User: The target is a sulfurtransferase from Arthrobacter.

Target sequence: MREIIGRAGTTVLDVRSEAEFVGERFWPSGGMQPGGRAGHIPTAVHRPFGQLYDARGAFLPVEELLKAMPVPELEEEDELITYCTVGGRAATAWYVLTEILGHKQVRVYDGSWAEWGLSADAPVETGKVPASA

Starting minibinder: SRELWQEFLRFFVRHADRVWLKFRRHMRKQGGESRVILSHEEVRLMFRLMFRMFKAYEENGLSPEAIFFNQ

Co-folded model of the target and the binder:
């Protein structure tokens, strides 16, 4: 996973809440993990999972999903990688990207923040993505 | 059925991490500990397996919540 940071043609999508992404909480329910660090993977793009569905849990129409999940135009060797805290929300985003929006090159970092944030040597960023990002 | 698949998706969206964690054990048996990044096909398989379990329990009159959240 670390070899992927900043690699041309690979876009890493963090689908967690803003509080998790900026580093205010380690877990989706809240709180910090002893020995862990809160934040996000460097260069990850924030695409919150909660913006993909309505109050009933139904996915939004395609037009709204395109607004919630803007991704770069992918060439044949390019890919998207989704992650969250434990993998489940990242798999939901995978479904939207592939089965609804038609992207063919999507993987899931199943280890997610529960692995990355507990690794002492993994690089971590905090705070919001700059407005021009 | 398409209706049952959509019901599963709404269920999964509301409980994504718990449902996913139940089936992560299966993926670890297939790829071991080095499989922290799942391929497109592995994720597709996970969705098929999760839906098969959901469908089997619905067809036997069992609540999906009872399947994944019974403690």
């Amino acid at each position: 996973m670390r070899e992927i940071i900043g690699r041309a043609g690979t876009t890493v999508l963090d689908v967690r809440s803003e509080a998790e992404f900026v580093g205010e909480r380690f877990w989706p329910s809240g709180g910090m993990q002893p020995g862990g660090r809160a934040g996000h993977i460097p260069t990850a793009v924030h695409r919150p999972f909660g913006q993909l569905y309505d109050a009933r849990g139904a996915f939004l129409p395609v037009e709204e999903l395109l607004k919630a999940m803007p991704v770069p135009e992918l060439e044949e060797e390019d890919e998207l990688i989704t992650y969250c805290t434990v993998g489940g929300r990242a798999a939901t985003a995978w479904y939207v990207l592939t089965e609804i929006l038609g992207h063919k090159q999507v993987r899931v970092y199943d280890g997610s923040w529960a692995e990355w944030g507990l690794s002492a040597d993994a690089p971590v960023e905090t705070g919001k993505v700059p407005a021009s990002a | 059925s398409r209706e049952l698949w959509q019901e599963f998706l709404r269920f999964f969206v509301r409980h994504a991490d718990r449902v996913w964690l139940k089936f992560r054990r299966h993926m670890r048996k297939q790829g071991g500990e080095s499989r922290v990044i799942l391929s497109h096909e592995e994720v597709r398989l996970m969705f098929r397996l999760m839906f098969r379990m959901f469908k089997a329990y619905e067809e036997n009159g069992l609540s999906p919540e009872a399947i994944f959240f019974n403690q």

The structures and binding effects discussed here may be plausible, but all are computed rather than measured.

What happens with D17→M and L38→I in the binder?

Advisor: This variant is far inferior by the score. D17, in the binder's first helix, originally forms a salt bridge with target R89 and hydrogen bonds to the backbone of G88 and R89, which methionine cannot replicate. L38, in the binder's loop, pairs backbone to backbone with target V108. The variant has no reliable predicted placement, so neither substitution can be singled out.

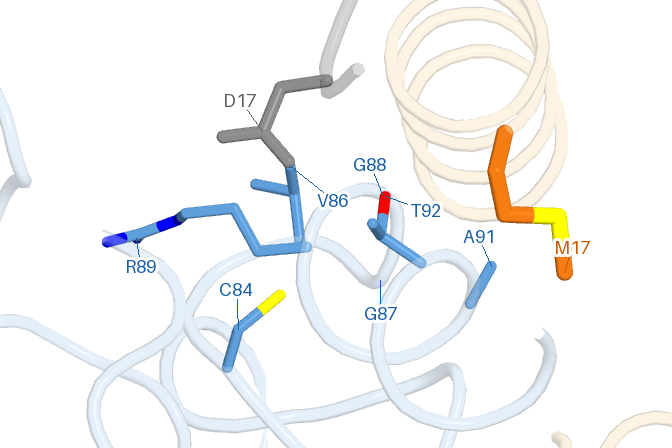
D17→M laid onto the earlier pose near target V86, G88 and R89, with the old side chain gray, the new one orange and target residues blue. In every panel, a dashed line is a polar contact in that particular model; the text counts only contacts that most of the models share.

User: What about L9→Q, A16→F and S39→E?

Advisor: By the score, it is far inferior to the starting design. In the first helix, Q9 keeps leucine's contacts with target F59 and Y95 and adds a hydrogen bond to Y95, while F16 reaches beyond target G88 to F49 and R89. In the loop, E39 gains a salt bridge with target R107. These gains do not explain the result, though a bulky ring at 16 or a polar group at 9 may fit poorly.

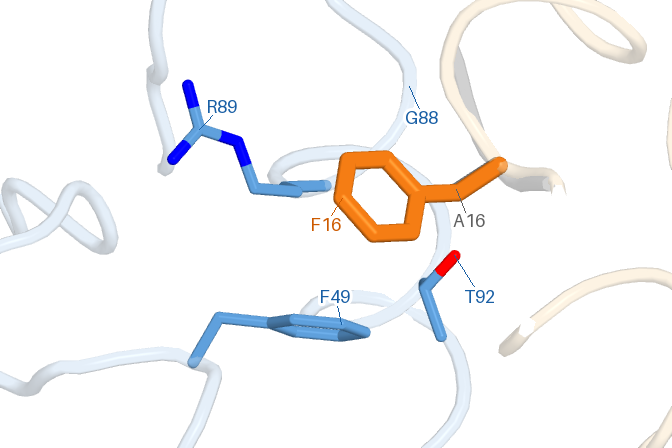
A16→F beside target F49, G88 and R89.

User: And V13→S with W20→K?

Advisor: The pair is also far inferior by the score. S13 hydrogen bonds to the backbone of target G57 but gives up valine's packing on F59. K20 forms a salt bridge with target D110 but lacks tryptophan's contact with A91. Binder L9 and R10 lose packing too. Polar bonds seem a poor trade for this nonpolar surface on the first helix.

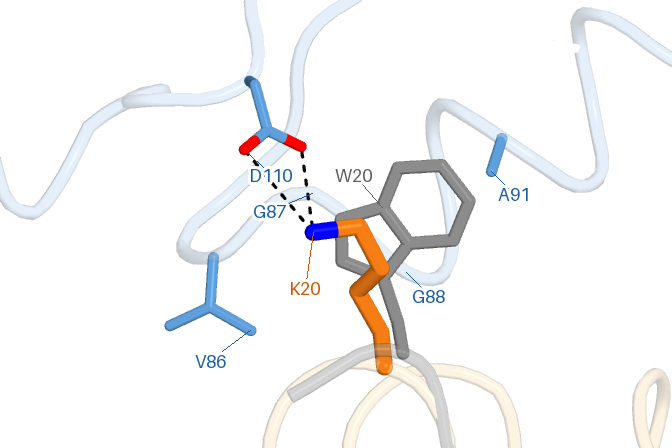
W20→K near target G87, G88, A91 and D110.

User: How do D17→E and L21→F fare?

Advisor: They leave the score about level. The longer E17 keeps the salt bridge with target R89 but loses the backbone hydrogen bonds, and F21 drops leucine's contact with target V86. Preserving the negative charge may be what makes this tolerable. The starting design stays.

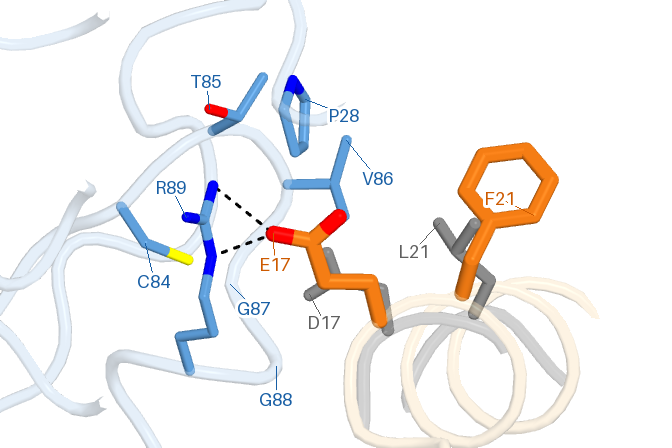
D17→E and L21→F near target V86, G88 and R89.

User: What do R24→K and L38→R do?

Advisor: This variant is superior by the score and becomes the best design so far. K24, in the first helix, retains arginine's salt bridge with target D110 and hydrogen bond to the V86 backbone. R38 keeps the backbone pairing with target V108 and adds its own salt bridge to D110. That extra charge pairing plausibly helps, though neither substitution is tested alone.

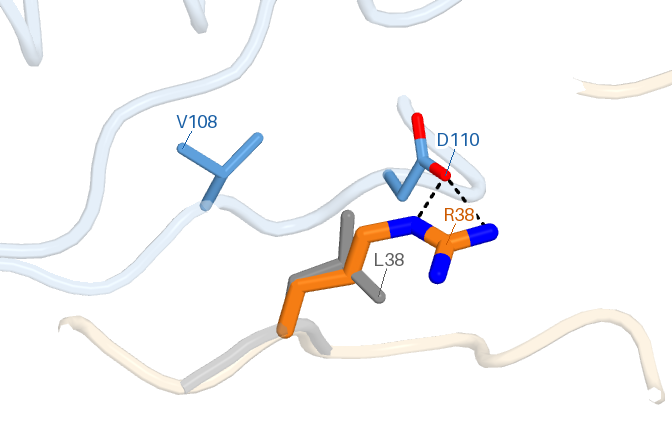
L38→R beside target V108 and D110.

User: On that background, what about V36→S, I37→E and H40→S?

Advisor: The result is superior by the score, and all three carry forward into the best design so far. In the loop, S36 keeps its backbone bonds to target D110 and G111, trading packing on Y109 and E115 for a hydrogen bond to E115. E37 exchanges packing on target R107 and Y109 for a salt bridge with R107.

In the second helix, S40 gives up histidine's contacts with target T98 and K104 and hydrogen bonds to W94 and the V106 backbone. Binder R44 also gains a salt bridge with target E99. This region appears to suit matched polar partners, but the credit belongs to the group.

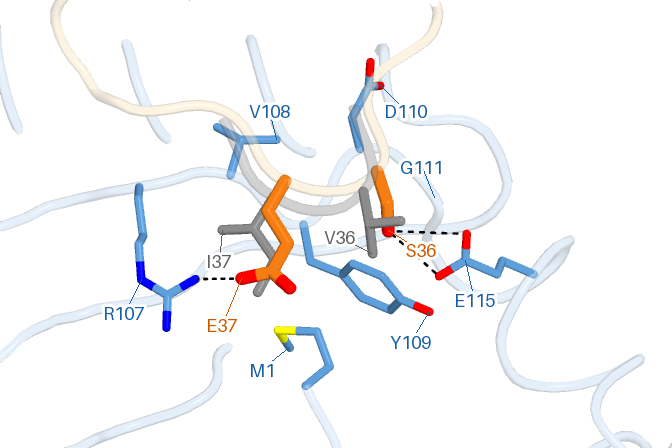
V36→S and I37→E near target R107, Y109 and E115.

User: What is the effect of R10→E and V43→F?

Advisor: Against the best design so far, it is far inferior by the score. E10 still rests on target G57 and A58 and gains a salt bridge with R56. F43, in the second helix, adds target A91 to valine's contacts with W94 and V108. However, binder W20 loses A91 and binder L9 loses F59, so the larger ring may be crowding the interface.

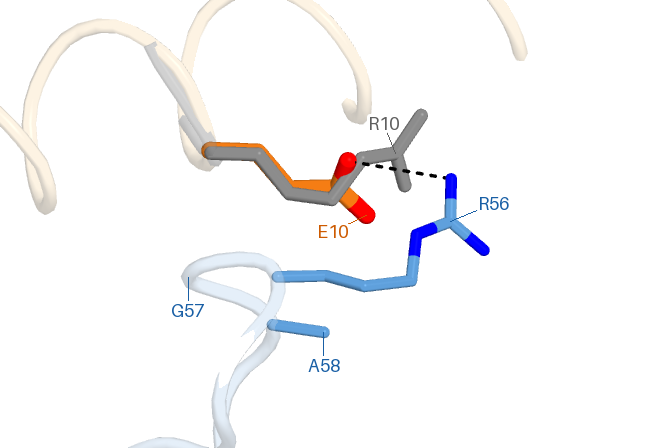
R10→E beside target R56, G57 and A58.

User: How about R14→L, E33→K and L45→E?

Advisor: The score is essentially unchanged, so none is kept. In the first helix, R14 only grazes target R56, whereas leucine packs against R56 and G57. Binder positions 33, in the loop, and 45, in the second helix, make no lasting target contact either way.

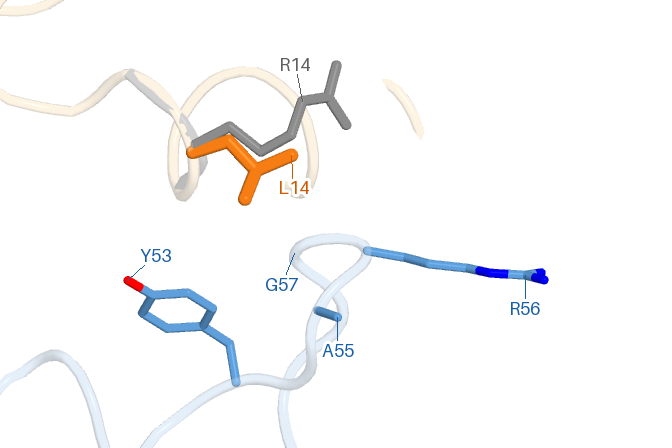
R14→L near target R56 and G57.

User: And F12→N, D17→P and R38→K?

Advisor: This combination ranks far inferior by the score. N12 loses phenylalanine's packing on target T92, and P17 only brushes target R89, without aspartate's salt bridge or hydrogen bonds. Proline may also distort the first helix. K38 preserves arginine's contacts, making it the least likely cause.

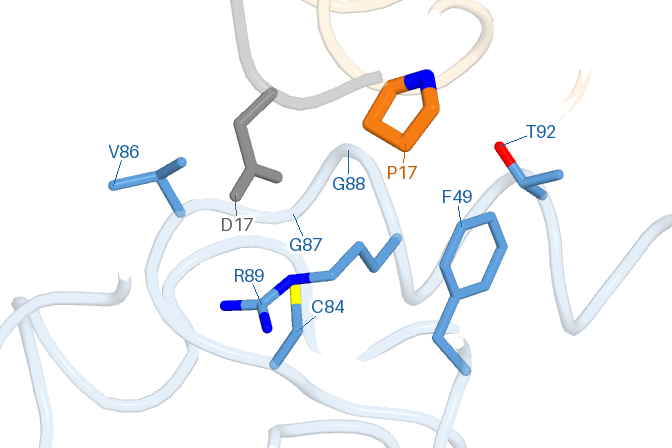
D17→P near target V86, G88 and R89.

User: What does E3→R with R14→L give?

Advisor: It is about even by the score. Binder position 3 stays clear of the target. L14 again packs on target R56 and G57, while binder L9 loses F59. The best design so far stands.

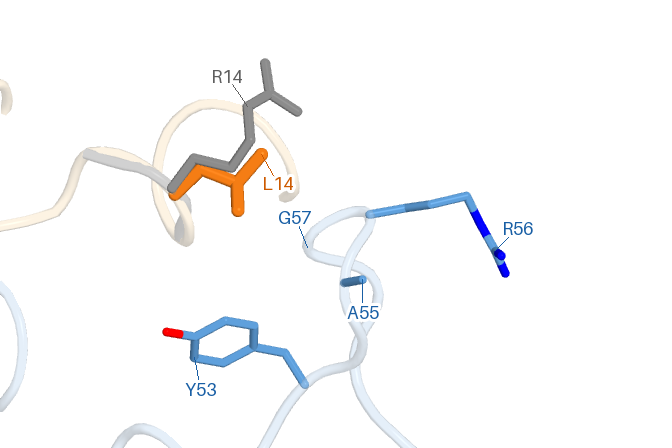
R14→L beside target R56 and G57.

User: What about K29→R, Q30→L and E65→A?

Advisor: They make no real difference to the score and are left behind. Binder positions 29 and 30, in the first helix, and 65, in the third, have no persistent target contact before or after, which probably explains the tolerance.

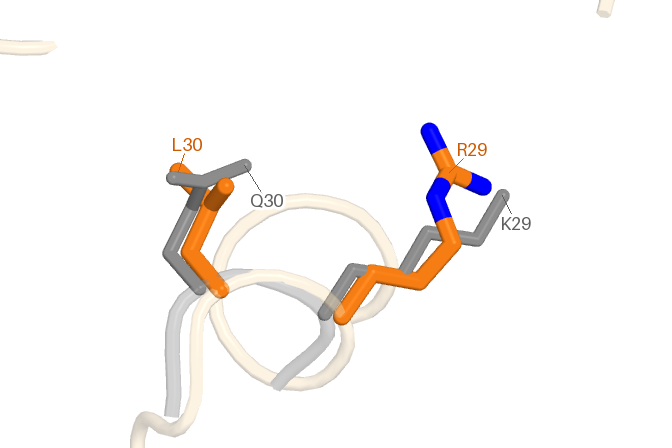
K29→R and Q30→L, with no target residue close enough to draw.

User: And R14→L with E65→A?

Advisor: The score again holds steady. L14 gains target R56 and G57, binder L9 loses F59, and binder A65 remains off the interface. Neither substitution is adopted.

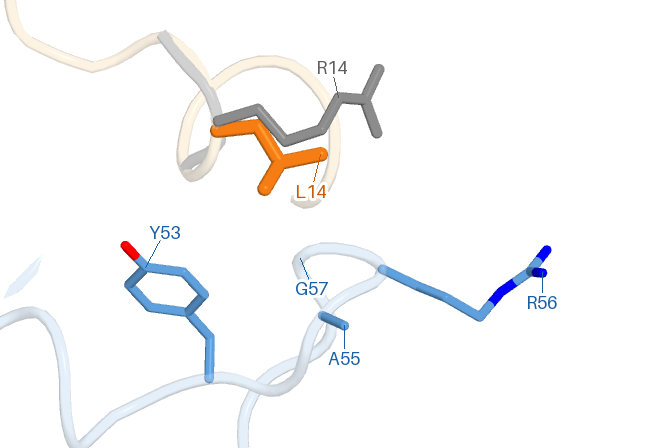
R14→L next to target R56 and G57.

User: Suppose R14→L and E65→A come with R52→E?

Advisor: That variant is comparable by the score and is not kept. The charge reversal at binder position 52, in the second helix, has no steady target partner. L14 packs as before, while binder L9 and A16 lose contact with target F59 and R89, respectively.

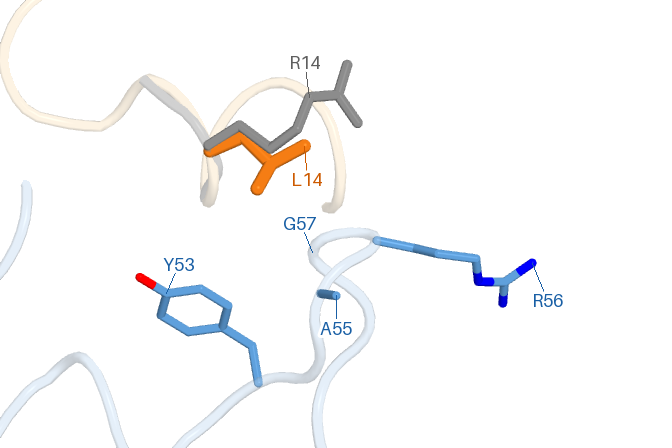
R14→L in the neighborhood of target R56 and G57.

User: How do R14→L, S34→R and E59→L compare?

Advisor: They roughly tie with the best design so far, which stays. In the binder's loop, R34 forms a salt bridge with target E115 where serine had no stable contact. Binder L59 stays off the target, and the gain at L14 again accompanies L9's loss of target F59. An added salt bridge evidently does not guarantee better predicted binding.

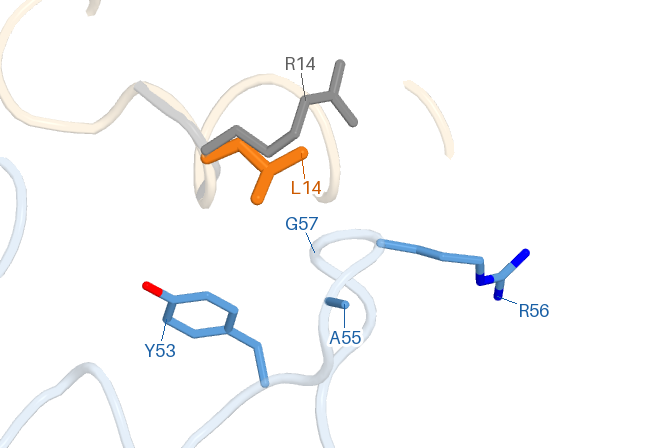
R14→L close to target R56 and G57.

User: What happens with F12→S, D17→Q and L21→N?

Advisor: By the score, this variant is far inferior, and the binder shifts position. S12 loses target T92. The uncharged Q17 leaves target R89 for V108, and N21 leaves V86 and merely skims W94. Every variant lacking an acid at 17 fares much worse, which suggests an anchoring role, although each carries other substitutions.

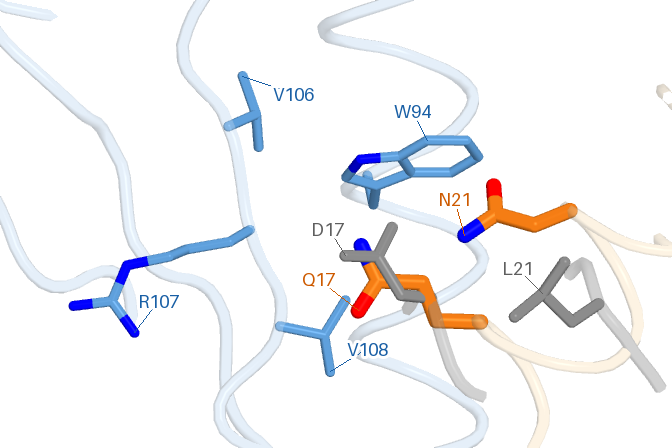
D17→Q and L21→N near target W94 and V108, with the old binder laid onto the new pose.

User: And R10→H with K24→F?

Advisor: The pair comes out far inferior by the score. H10 keeps arginine's packing on target G57 and A58, but F24 forfeits lysine's bonds to target D110 and V86. Losing that positive charge is a likely cause, though both variants that replace binder R10 do poorly, so it may matter too.

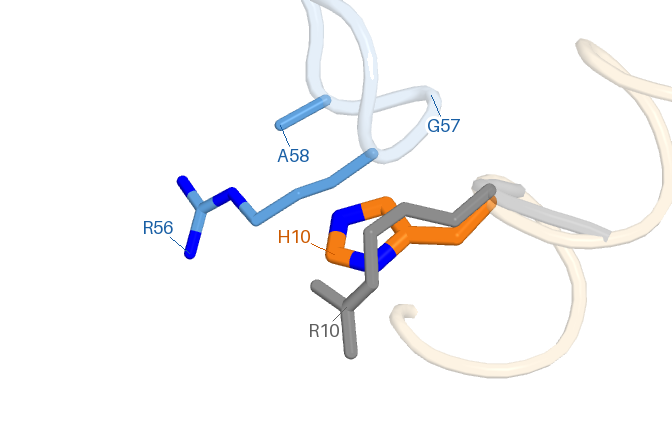
R10→H beside target R56, G57 and A58.

User: Which design is best overall?

Advisor: The one carrying R24→K, V36→S, I37→E, L38→R and H40→S, which is superior to the start by the score and has a confidently predicted interface.

Final sequence: SRELWQEFLRFFVRHADRVWLKFKRHMRKQGGESRSERSSEEVRLMFRLMFRMFKAYEENGLSPEAIFFNQ

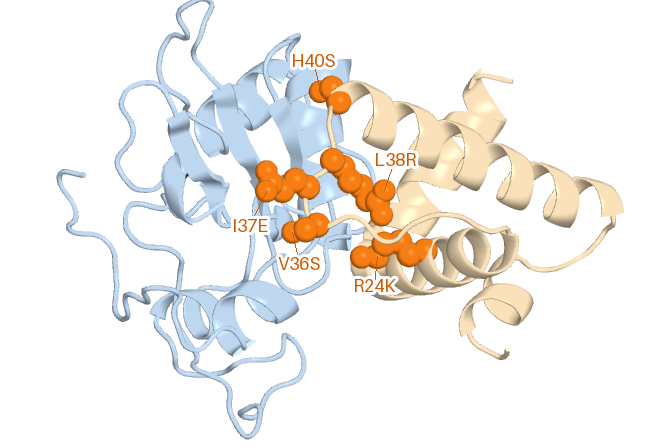
The final complex, with the target pale blue, the binder pale orange and side chains that differ from the start as orange spheres.

User: What does this target want from a binder?

Advisor: The predictions favor an acid at binder position 17, facing target R89, and positive side chains at 24 and 38, facing target D110. They favor a loop whose backbone pairs with target V108, D110 and G111, together with polar partners: binder S36 for target E115, E37 for R107 and S40 for W94.

Nonpolar packing supplies much of the rest. Binder W5, L9, F12 and V13 cover target Y53, F59, T92 and Y95. Binder W20 lies over target G87, G88 and A91, and binder V43 and F47 meet target W94.

Since the substitutions come in groups, the cautions are inferences. The predictions argue against removing the charge at binder 17 or 24, replacing R10, putting bulky rings at 16 or 43, and making 9, 12, 13 or 20 polar. Extra contacts at 14 or 34, and changes away from the interface, bring no clear predicted gain.